# Edits to a minibinder against the terminase small subunit

The target was the terminase small subunit.

Target sequence: MRFTGRLKGRLIDCHTILFESEEDFRQAYDELKAYEKLTLEIKPYRAKRSLDANSYLWVLLDKLADKLDITRWQAYLNELKSHGAFEYIPLREKDIYLAQSVFRIVIDRGAQEVKDLKGRAETLHTLQCYKGSSKYNTKEMSRLIKGVLEDCREVGIPDADLLTPDEKEELRQKWGIEL

Starting binder: SEAIKKIYRMYNEGIQPDKDSLLSYIASTLAEFMDNYPGEKEVSRQLDRLAHVADEGTDEEFRKALEKYAAQ

Folding the sequences together gives this model.
Amino acid sequence: MRFTGRLKGRLIDCHTILFESEEDFRQAYDELKAYEKLTLEIKPYRAKRSLDANSYLWVLLDKLADKLDITRWQAYLNELKSHGAFEYIPLREKDIYLAQSVFRIVIDRGAQEVKDLKGRAETLHTLQCYKGSSKYNTKEMSRLIKGVLEDCREVGIPDADLLTPDEKEELRQKWGIEL
Amino acid sequence: SEAIKKIYRMYNEGIQPDKDSLLSYIASTLAEFMDNYPGEKEVSRQLDRLAHVADEGTDEEFRKALEKYAAQ
């Protein structure tokens, strides 16, 4: 169990400290007072930056890329194709570049000739379009991160190298990702 | 190199109005080359470098990299 706080008052003797916890210590006190002897560890507080899920994703991708000896963008695009969110969008040839300006991956899955109600022919492409991970909702991001973590483990990256205990807890709380 | 020259024209002509739209186009082009032209390793490397600079670099760094690769 861990608490954040500060030393208060003066050192009364060489053996007694007063620690003011920011969190409610009462439950911990009630549990701990039953023990005759306790170990206390105090460290200087270091504020950590909260990682959003997309920033954590890129940390994982950099480690994966280093392990596989590929670039970070190659790793990212491979993981988007394997685990990412996509949709199928029918577009005419002239409009394909618009999809390419919105989506990180646009795969042309085939073209077919269609006719409108007036019999005019046009070529319609079915595009598999993957959006960038910065636009993912919780479900999409959770799926992607879980997939990337599985791929990291498969290539031999140990869990200790992937995240700190605090990052693991943050991912669990925000995104439901068990590590 | 025709893919990179196309990106250069799009940049100079202002067809892609912001850096994120251009980054999406570069990333999509890279994904196409990884799948359909795996032997074009230098083009893929250049596209990767352009994506990196577009994402994390300055506008001047991006312009210089793009001009360099488009001239090749």
């Amino acid at each position: 169990m861990r608490f954040t706080g500060r030393l208060k008052g003066r050192l009364i003797d060489c053996h007694t400290i007063l620690f003011e916890s920011e969190e409610d210590f009462r439950q911990a006190y009630d549990e701990l007072k039953a023990y005759e002897k306790l170990t206390l560890e105090i460290k200087p507080y270091r504020a950590k930056r909260s990682l959003d899920a997309n920033s954590y994703l890129w940390v994982l991708l950099d480690k994966l890329a280093d392990k596989l000896d590929i670039t970070r963008w190659q790793a990212y695009l491979n993981e988007l194709k394997s685990h990412g969110a996509f949709e199928y969008i029918p577009l005419r040839e002239k409009d394909i570049y618009l999809a390419q300006s919105v989506f990180r991956i646009v795969i042309d899955r085939g073209a077919q000739e269609v006719k409108d109600l007036k019999g005019r022919a046009e070529t319609l492409h079915t595009l598999q379009c993957y959006k960038g991970s910065s636009k993912y909702n919780t479900k999409e991001m959770s799926r992607l991160i879980k997939g990337v973590l599985e791929d990291c483990r498969e290539v031999g990256i140990p869990d200790a190298d992937l995240l700190t205990p605090d990052e693991k807890e943050e991912l669990r709380q925000k995104w439901g990702i068990e590590l | 190199s025709e893919a990179i020259k196309k990106i250069y024209r799009m940049y100079n002509e202002g067809i892609q109005p912001d850096k994120d739209s251009l980054l999406s186009y570069i990333a999509s082009t890279l994904a196409e080359f990884m799948d359909n032209y795996p032997g074009e390793k230098e083009v893929s490397r250049q596209l990767d470098r352009l994506a990196h600079v577009a994402d994390e670099g300055t506008d001047e760094e991006f312009r210089k990299a793009l001009e360099k690769y488009a001239a090749q």

All structures and binding changes here were predicted by a computational model, and none was measured.

## Step 1: S to I at position 44

Changing S to I at position 44 gave what was predicted to be a far better binder. In the binder's third helix, S44 had made no consistent target contact, and I44 only grazed target Q74. Elsewhere, binder Q16 gained a hydrogen bond to target S101. Extra nonpolar surface at the interface edge may have helped, but these contacts hardly explained so large a gain. This variant became the reference, the design on which further edits were made and judged.

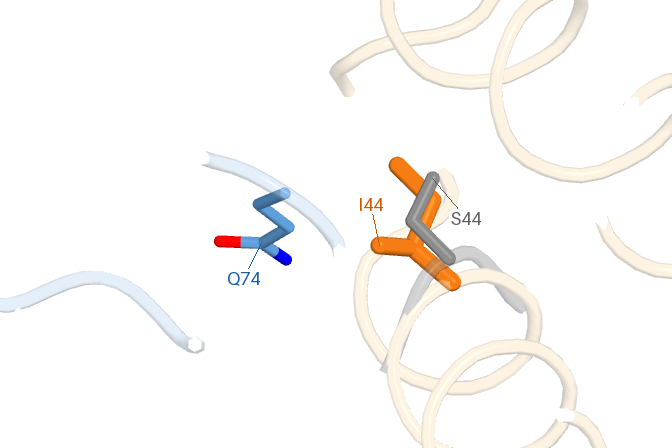
S to I at binder position 44 with target Q74, showing the old side chain in gray, the new one in orange and the target in blue. Each close-up shows one of several predicted models, with close polar atoms joined by dashes; the text goes by what most predictions agree on, which may be fewer bonds.

## Step 2: A to M at position 27

With A to M at position 27, the binder's predicted hold on the target loosened. A27, in the second helix, had rested against target W73 and R104. Methionine also reached target Y76 and L77, but binder L23 lost its contact with W73. The longer side chain probably disturbed the neighboring packing, and the reference kept alanine.

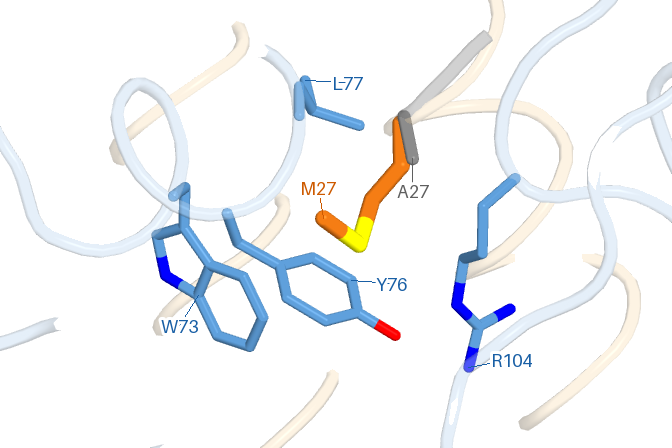
A to M at position 27, with target W73, Y76, L77 and R104.

## Step 3: A to I at position 31

The variant with A to I at position 31 was modelled as a weaker binder than the reference and was set aside. This second-helix alanine had touched target I105, and isoleucine added L77 and K81. Further along, binder S24 rearranged its contacts, binder Q16 lost its hydrogen bond to target S101, and binder D20 lost its salt bridge to target R104. The added bulk seemed to shift how the helix sat.

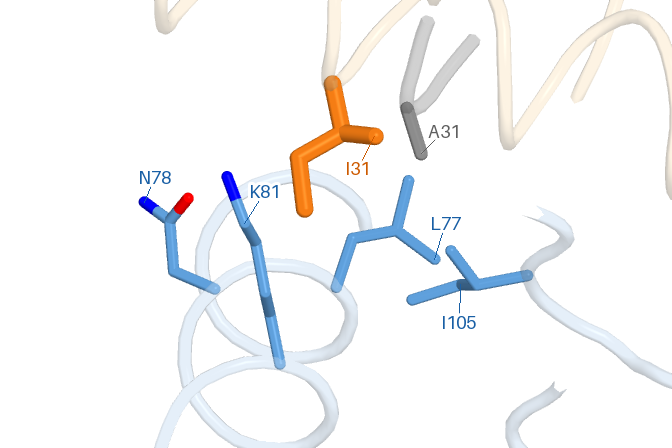
A to I at position 31, with target L77, N78, K81 and I105.

## Step 4: A to E at position 27

In the variant with A to E at position 27, the predicted interaction was greatly weakened, and the edit was dropped. No reliable binding arrangement emerged, so the new contacts were unknown. Glutamate can pair with arginine, but the space alanine occupied against target W73 and R104 was probably too tight for a larger, charged group.

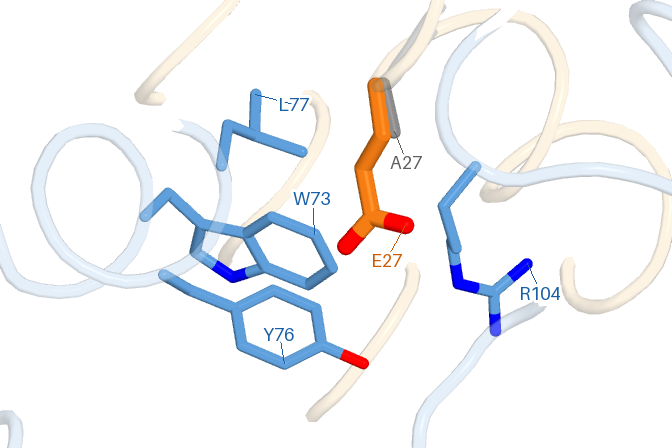
A to E at position 27, with the variant overlaid on the reference pose beside target W73, Y76, L77 and R104.

## Step 5: L to W at position 23

Changing L to W at position 23 brought a large loss in computed affinity. From the second helix, L23 had lain against target W73 and R104, whereas the tryptophan variant could not be placed with confidence. Its rigid double ring may have been too large for the site. Leucine stayed.

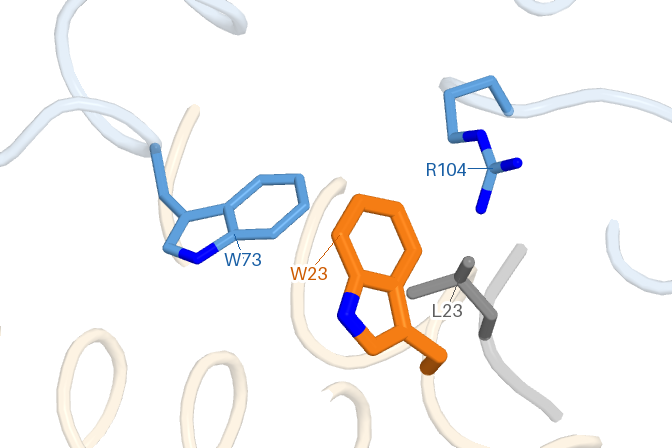
L to W at position 23, with target W73 and R104.

## Step 6: A to P at position 31

Placed in the reference, A to P at position 31 shifted predicted binding sharply for the worse. A31 had met target I105, but with proline the binder's placement was uncertain. Proline lacks the backbone NH needed for helical hydrogen bonding, so it plausibly distorted the second helix. The edit was discarded.

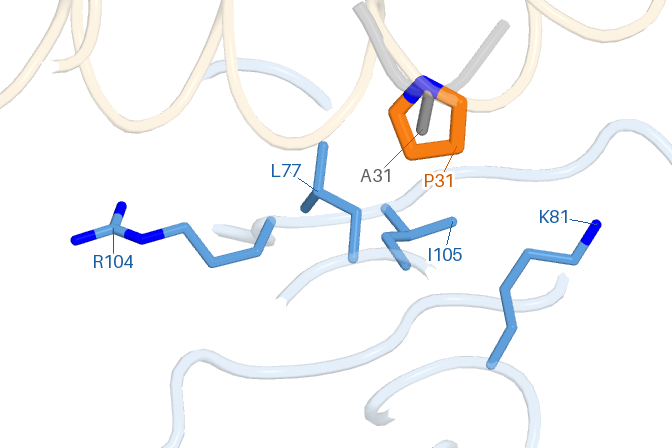
A to P at position 31, with the variant overlaid on the reference pose beside target L77, K81, R104 and I105.

## Step 7: A to V at position 27

Changing A to V at position 27 made for a worse binder in the prediction, so the reference stood. Valine kept target W73 and picked up L77 but gave up R104. Despite some gains at binder S28 and A31, binder S24 no longer nestled against target S101 and V102, and binder Q16 lost its hydrogen bond. Even a modest, branched side chain appeared to crowd this spot.

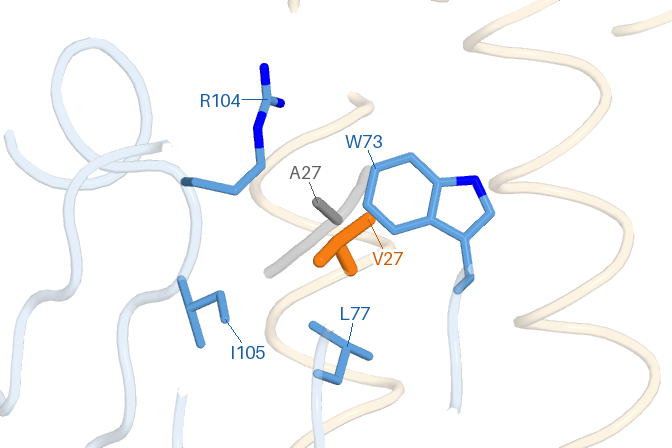
A to V at position 27, with target W73, L77, R104 and I105.

## Step 8: Q to F at position 16

With Q to F at position 16, the modelled hold on the target tightened greatly. This loop glutamine had hydrogen-bonded to target S101, which phenylalanine merely brushed. The new contacts lay elsewhere: binder S21 met target S101, binder Y25 met target Y97, and binder S24 hydrogen-bonded to the backbone of target V102. The ring may therefore have acted indirectly, settling the loop and second helix against the target. The new reference carried both F16 and I44.

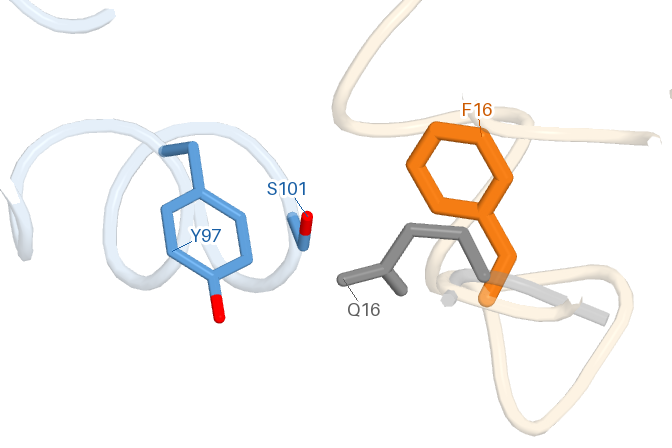
Q to F at position 16, with target Y97 and S101.

## Step 9: A to S at position 27

The variant with A to S at position 27 was about level with the reference in predicted binding. Serine lost alanine's contact with target W73 but stayed against R104 and hydrogen-bonded to its backbone, while binder M34 gained contact with target L77. Serine was presumably small enough to fit, with the new interactions offsetting the lost one. Alanine was retained.

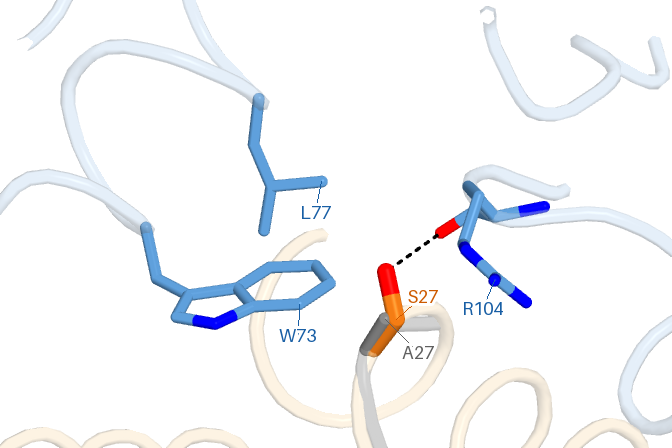
A to S at position 27, with target W73, L77 and R104.

## Step 10: D to E at position 20

In the variant with D to E at position 20, the computed interaction was essentially preserved. Both acids formed a salt bridge from the second helix to target R104, suggesting that the flexible arginine could accommodate either length. With no clear gain, the reference kept D20.

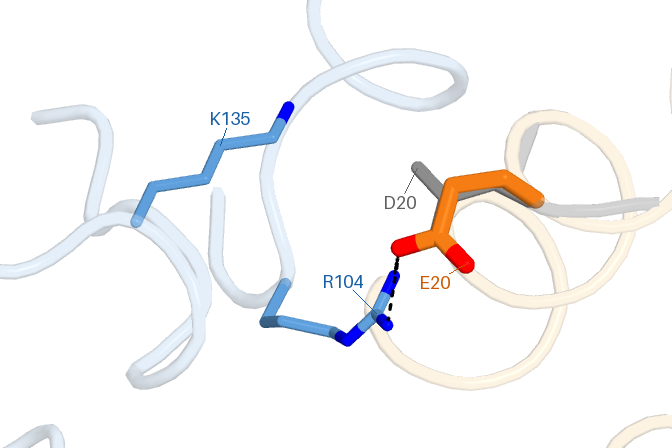
D to E at position 20, with target R104 and K135.

## Step 11: S to H at position 24

Changing S to H at position 24 caused a steep fall in predicted affinity and was not kept. This second-helix serine had sat against target S101 and V102, hydrogen-bonding to R104 and the V102 backbone. Histidine retained those contacts and extended to target F103, but binder A27 lost touch with R104. The ring may have propped the helix away from the target, though the contacts alone did not explain the size of the loss.

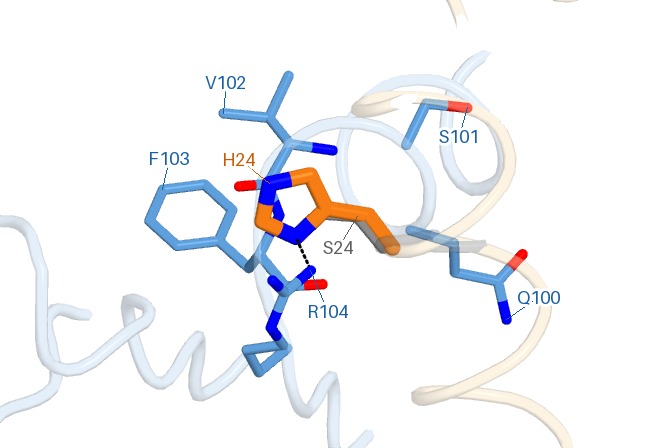
S to H at position 24, with target Q100, S101, V102, F103 and R104.

## Step 12: L to M at position 30

Introduced into the reference, L to M at position 30 left predicted binding about where it was. L30, in the second helix, had leaned on target L77, and methionine also reached W73 and Q74. Both are medium-sized and nonpolar, and the cost of ordering the more flexible methionine may have cancelled its wider reach. Leucine remained.

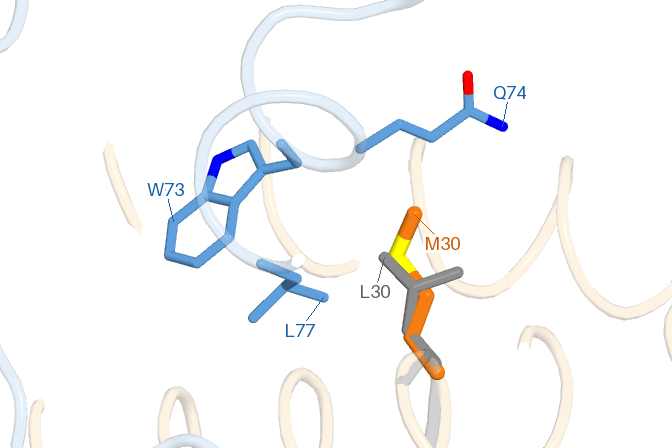
L to M at position 30, with target W73, Q74 and L77.

## Step 13: A to P at position 27

Changing A to P at position 27 yielded a binder expected to be far worse, and the edit was dropped. Proline touched target W73 and R104 as alanine had. Although new hydrogen bonds appeared nearby, binder D20 lost its salt bridge, and binder S21 and L23 parted from target S101 and W73, respectively. A distorted second helix was a likely cause.

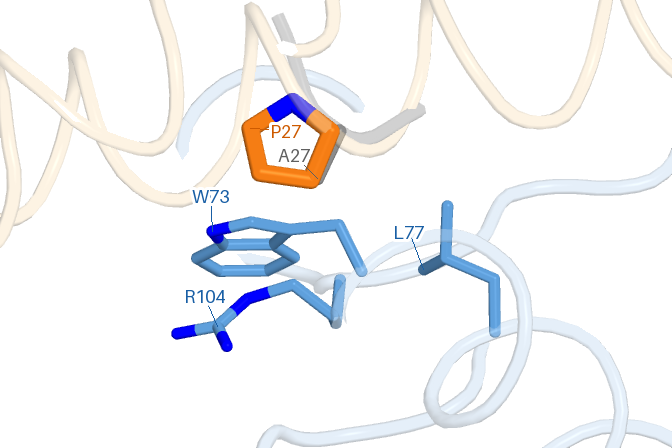
A to P at position 27, with target W73, L77 and R104.

## Step 14: D to M at position 48

With D to M at position 48, the predicted grip on the target loosened markedly. From the third helix, D48 had touched and hydrogen-bonded to target T71. Methionine instead lay against target I89 and F103, with the binder in a different pose. The polar contact may have helped set the binder's orientation, or the new nonpolar side chain may have favored another patch. D48 stayed.

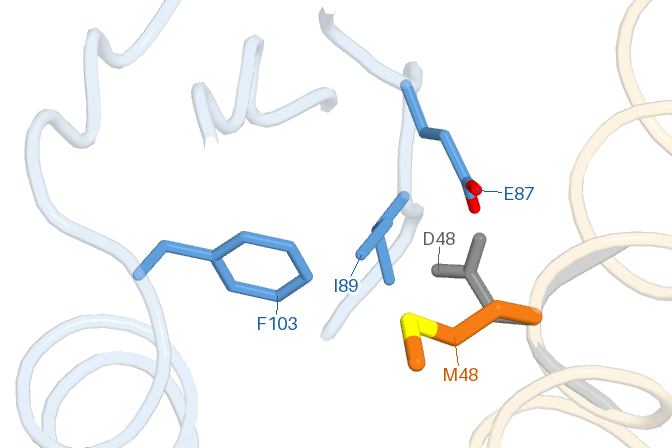
D to M at position 48, with the old binder overlaid on the new pose beside target E87, I89 and F103.

## Step 15: L to F at position 23

The variant with L to F at position 23 was predicted to bind more weakly than the reference and was not adopted. Phenylalanine kept leucine's partners, target W73 and R104, but binder S24 lost its hydrogen bond to the backbone of target V102. Together with the tryptophan result, this suggested that aromatic rings fitted here less well than leucine.

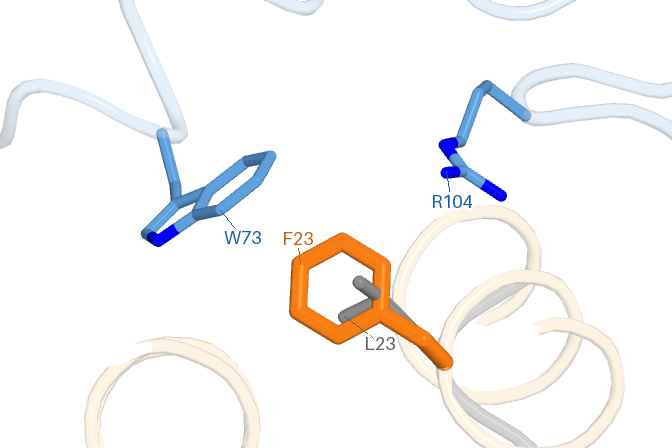
L to F at position 23, with target W73 and R104.

## Step 16: S to W at position 24

In the variant with S to W at position 24, the modelled interaction was severely weakened. Tryptophan abandoned serine's hydrogen bonds and its place by target S101 and V102, lying instead against W73, Y76, R104 and I105. Binder S28 and A31 gained contacts, while S21, L23 and Y25 lost some. As with histidine, a ring seemed too bulky here, and serine was kept.

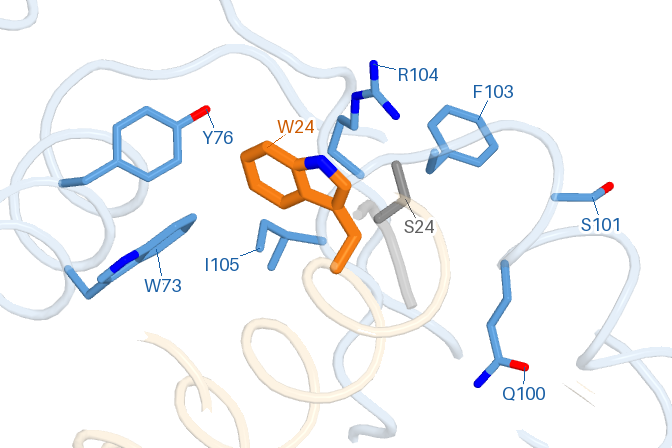
S to W at position 24, with target residues including W73, Y76, S101, R104 and I105.

## Step 17: H to E at position 52

Changing H to E at position 52 produced no appreciable change in computed affinity. Both side chains only skimmed target W73 from the third helix, and binder Y25 lost contact with target Y97 at no evident cost. The position was probably peripheral enough to tolerate a negative charge. The reference was unchanged.

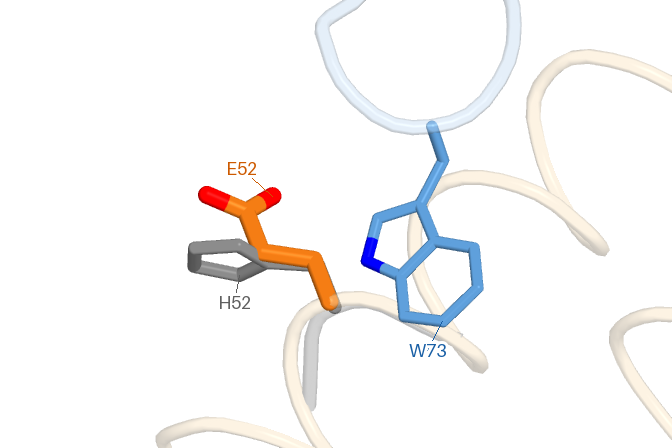
H to E at position 52, with target W73.

## Step 18: F to R at position 16

Placed in the reference, F to R at position 16 shifted predicted binding very unfavorably and was rejected. Where phenylalanine had scarcely met target S101, arginine pressed against Y97 and S101 and hydrogen-bonded to both, through the backbone for Y97. However, binder I15 and Y25 lost target Y97, and binder S21 lost target S101. This supported the idea that the packing around F16 mattered more than direct bonds from this loop position.

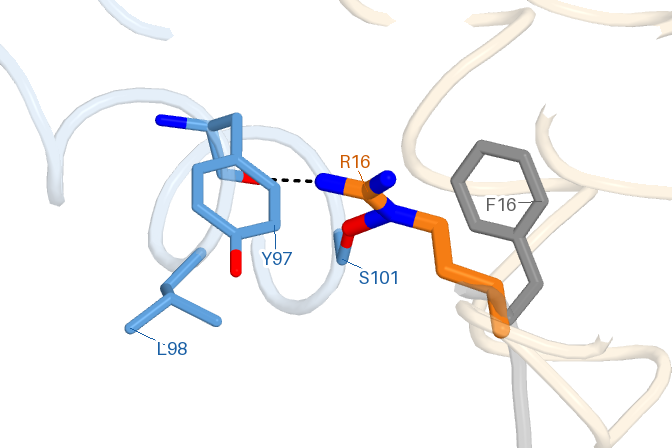
F to R at position 16, with target Y97, L98 and S101.

## The final design: S to I at position 44 and Q to F at position 16

The best design overall was the reference from step 8, predicted to bind far better than the start and modelled with a confident interface.

Final binder: SEAIKKIYRMYNEGIFPDKDSLLSYIASTLAEFMDNYPGEKEVIRQLDRLAHVADEGTDEEFRKALEKYAAQ

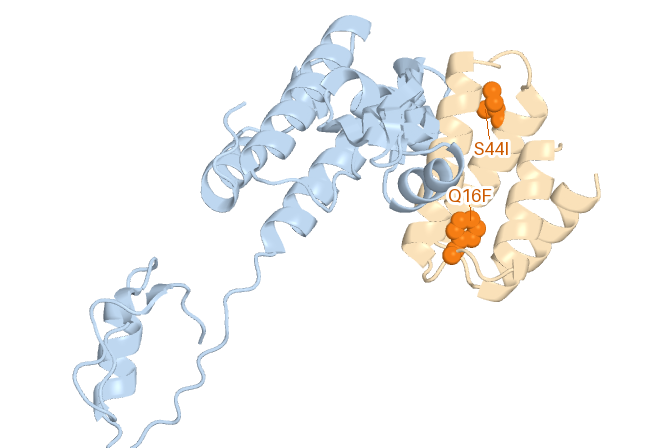
The whole final complex, with the target pale blue, the binder pale orange and the changed side chains, F16 and I44, as orange spheres.

The predictions favored a binder whose second helix lay close against target W73, L77 and the stretch from Q100 to I105. That meant small side chains at the center of the binder's face: serine at 24, alanine or serine at 27, and alanine at 31, with S28 hydrogen-bonding to the target backbone. Around them, the model favored leucine at 23 and accepted leucine or methionine at 30 and either acid at 20, opposite target R104.

Toward the edges, it favored phenylalanine at binder position 16, isoleucine at 44 and aspartate at 48, facing target T71. Binder M10, I15 and Y25 gathered on target Y97, binder A51 and D55 met target W73, and binder D35 and E56 formed salt bridges with target K81 and R72, although no edit tested those positions.

The predictions argued against proline in the second helix, larger side chains at binder positions 24, 27 and 31, aromatic rings at 23, arginine at 16 and methionine at 48. They generally favored preserving the close fit of the whole helix over extending the reach of one side chain.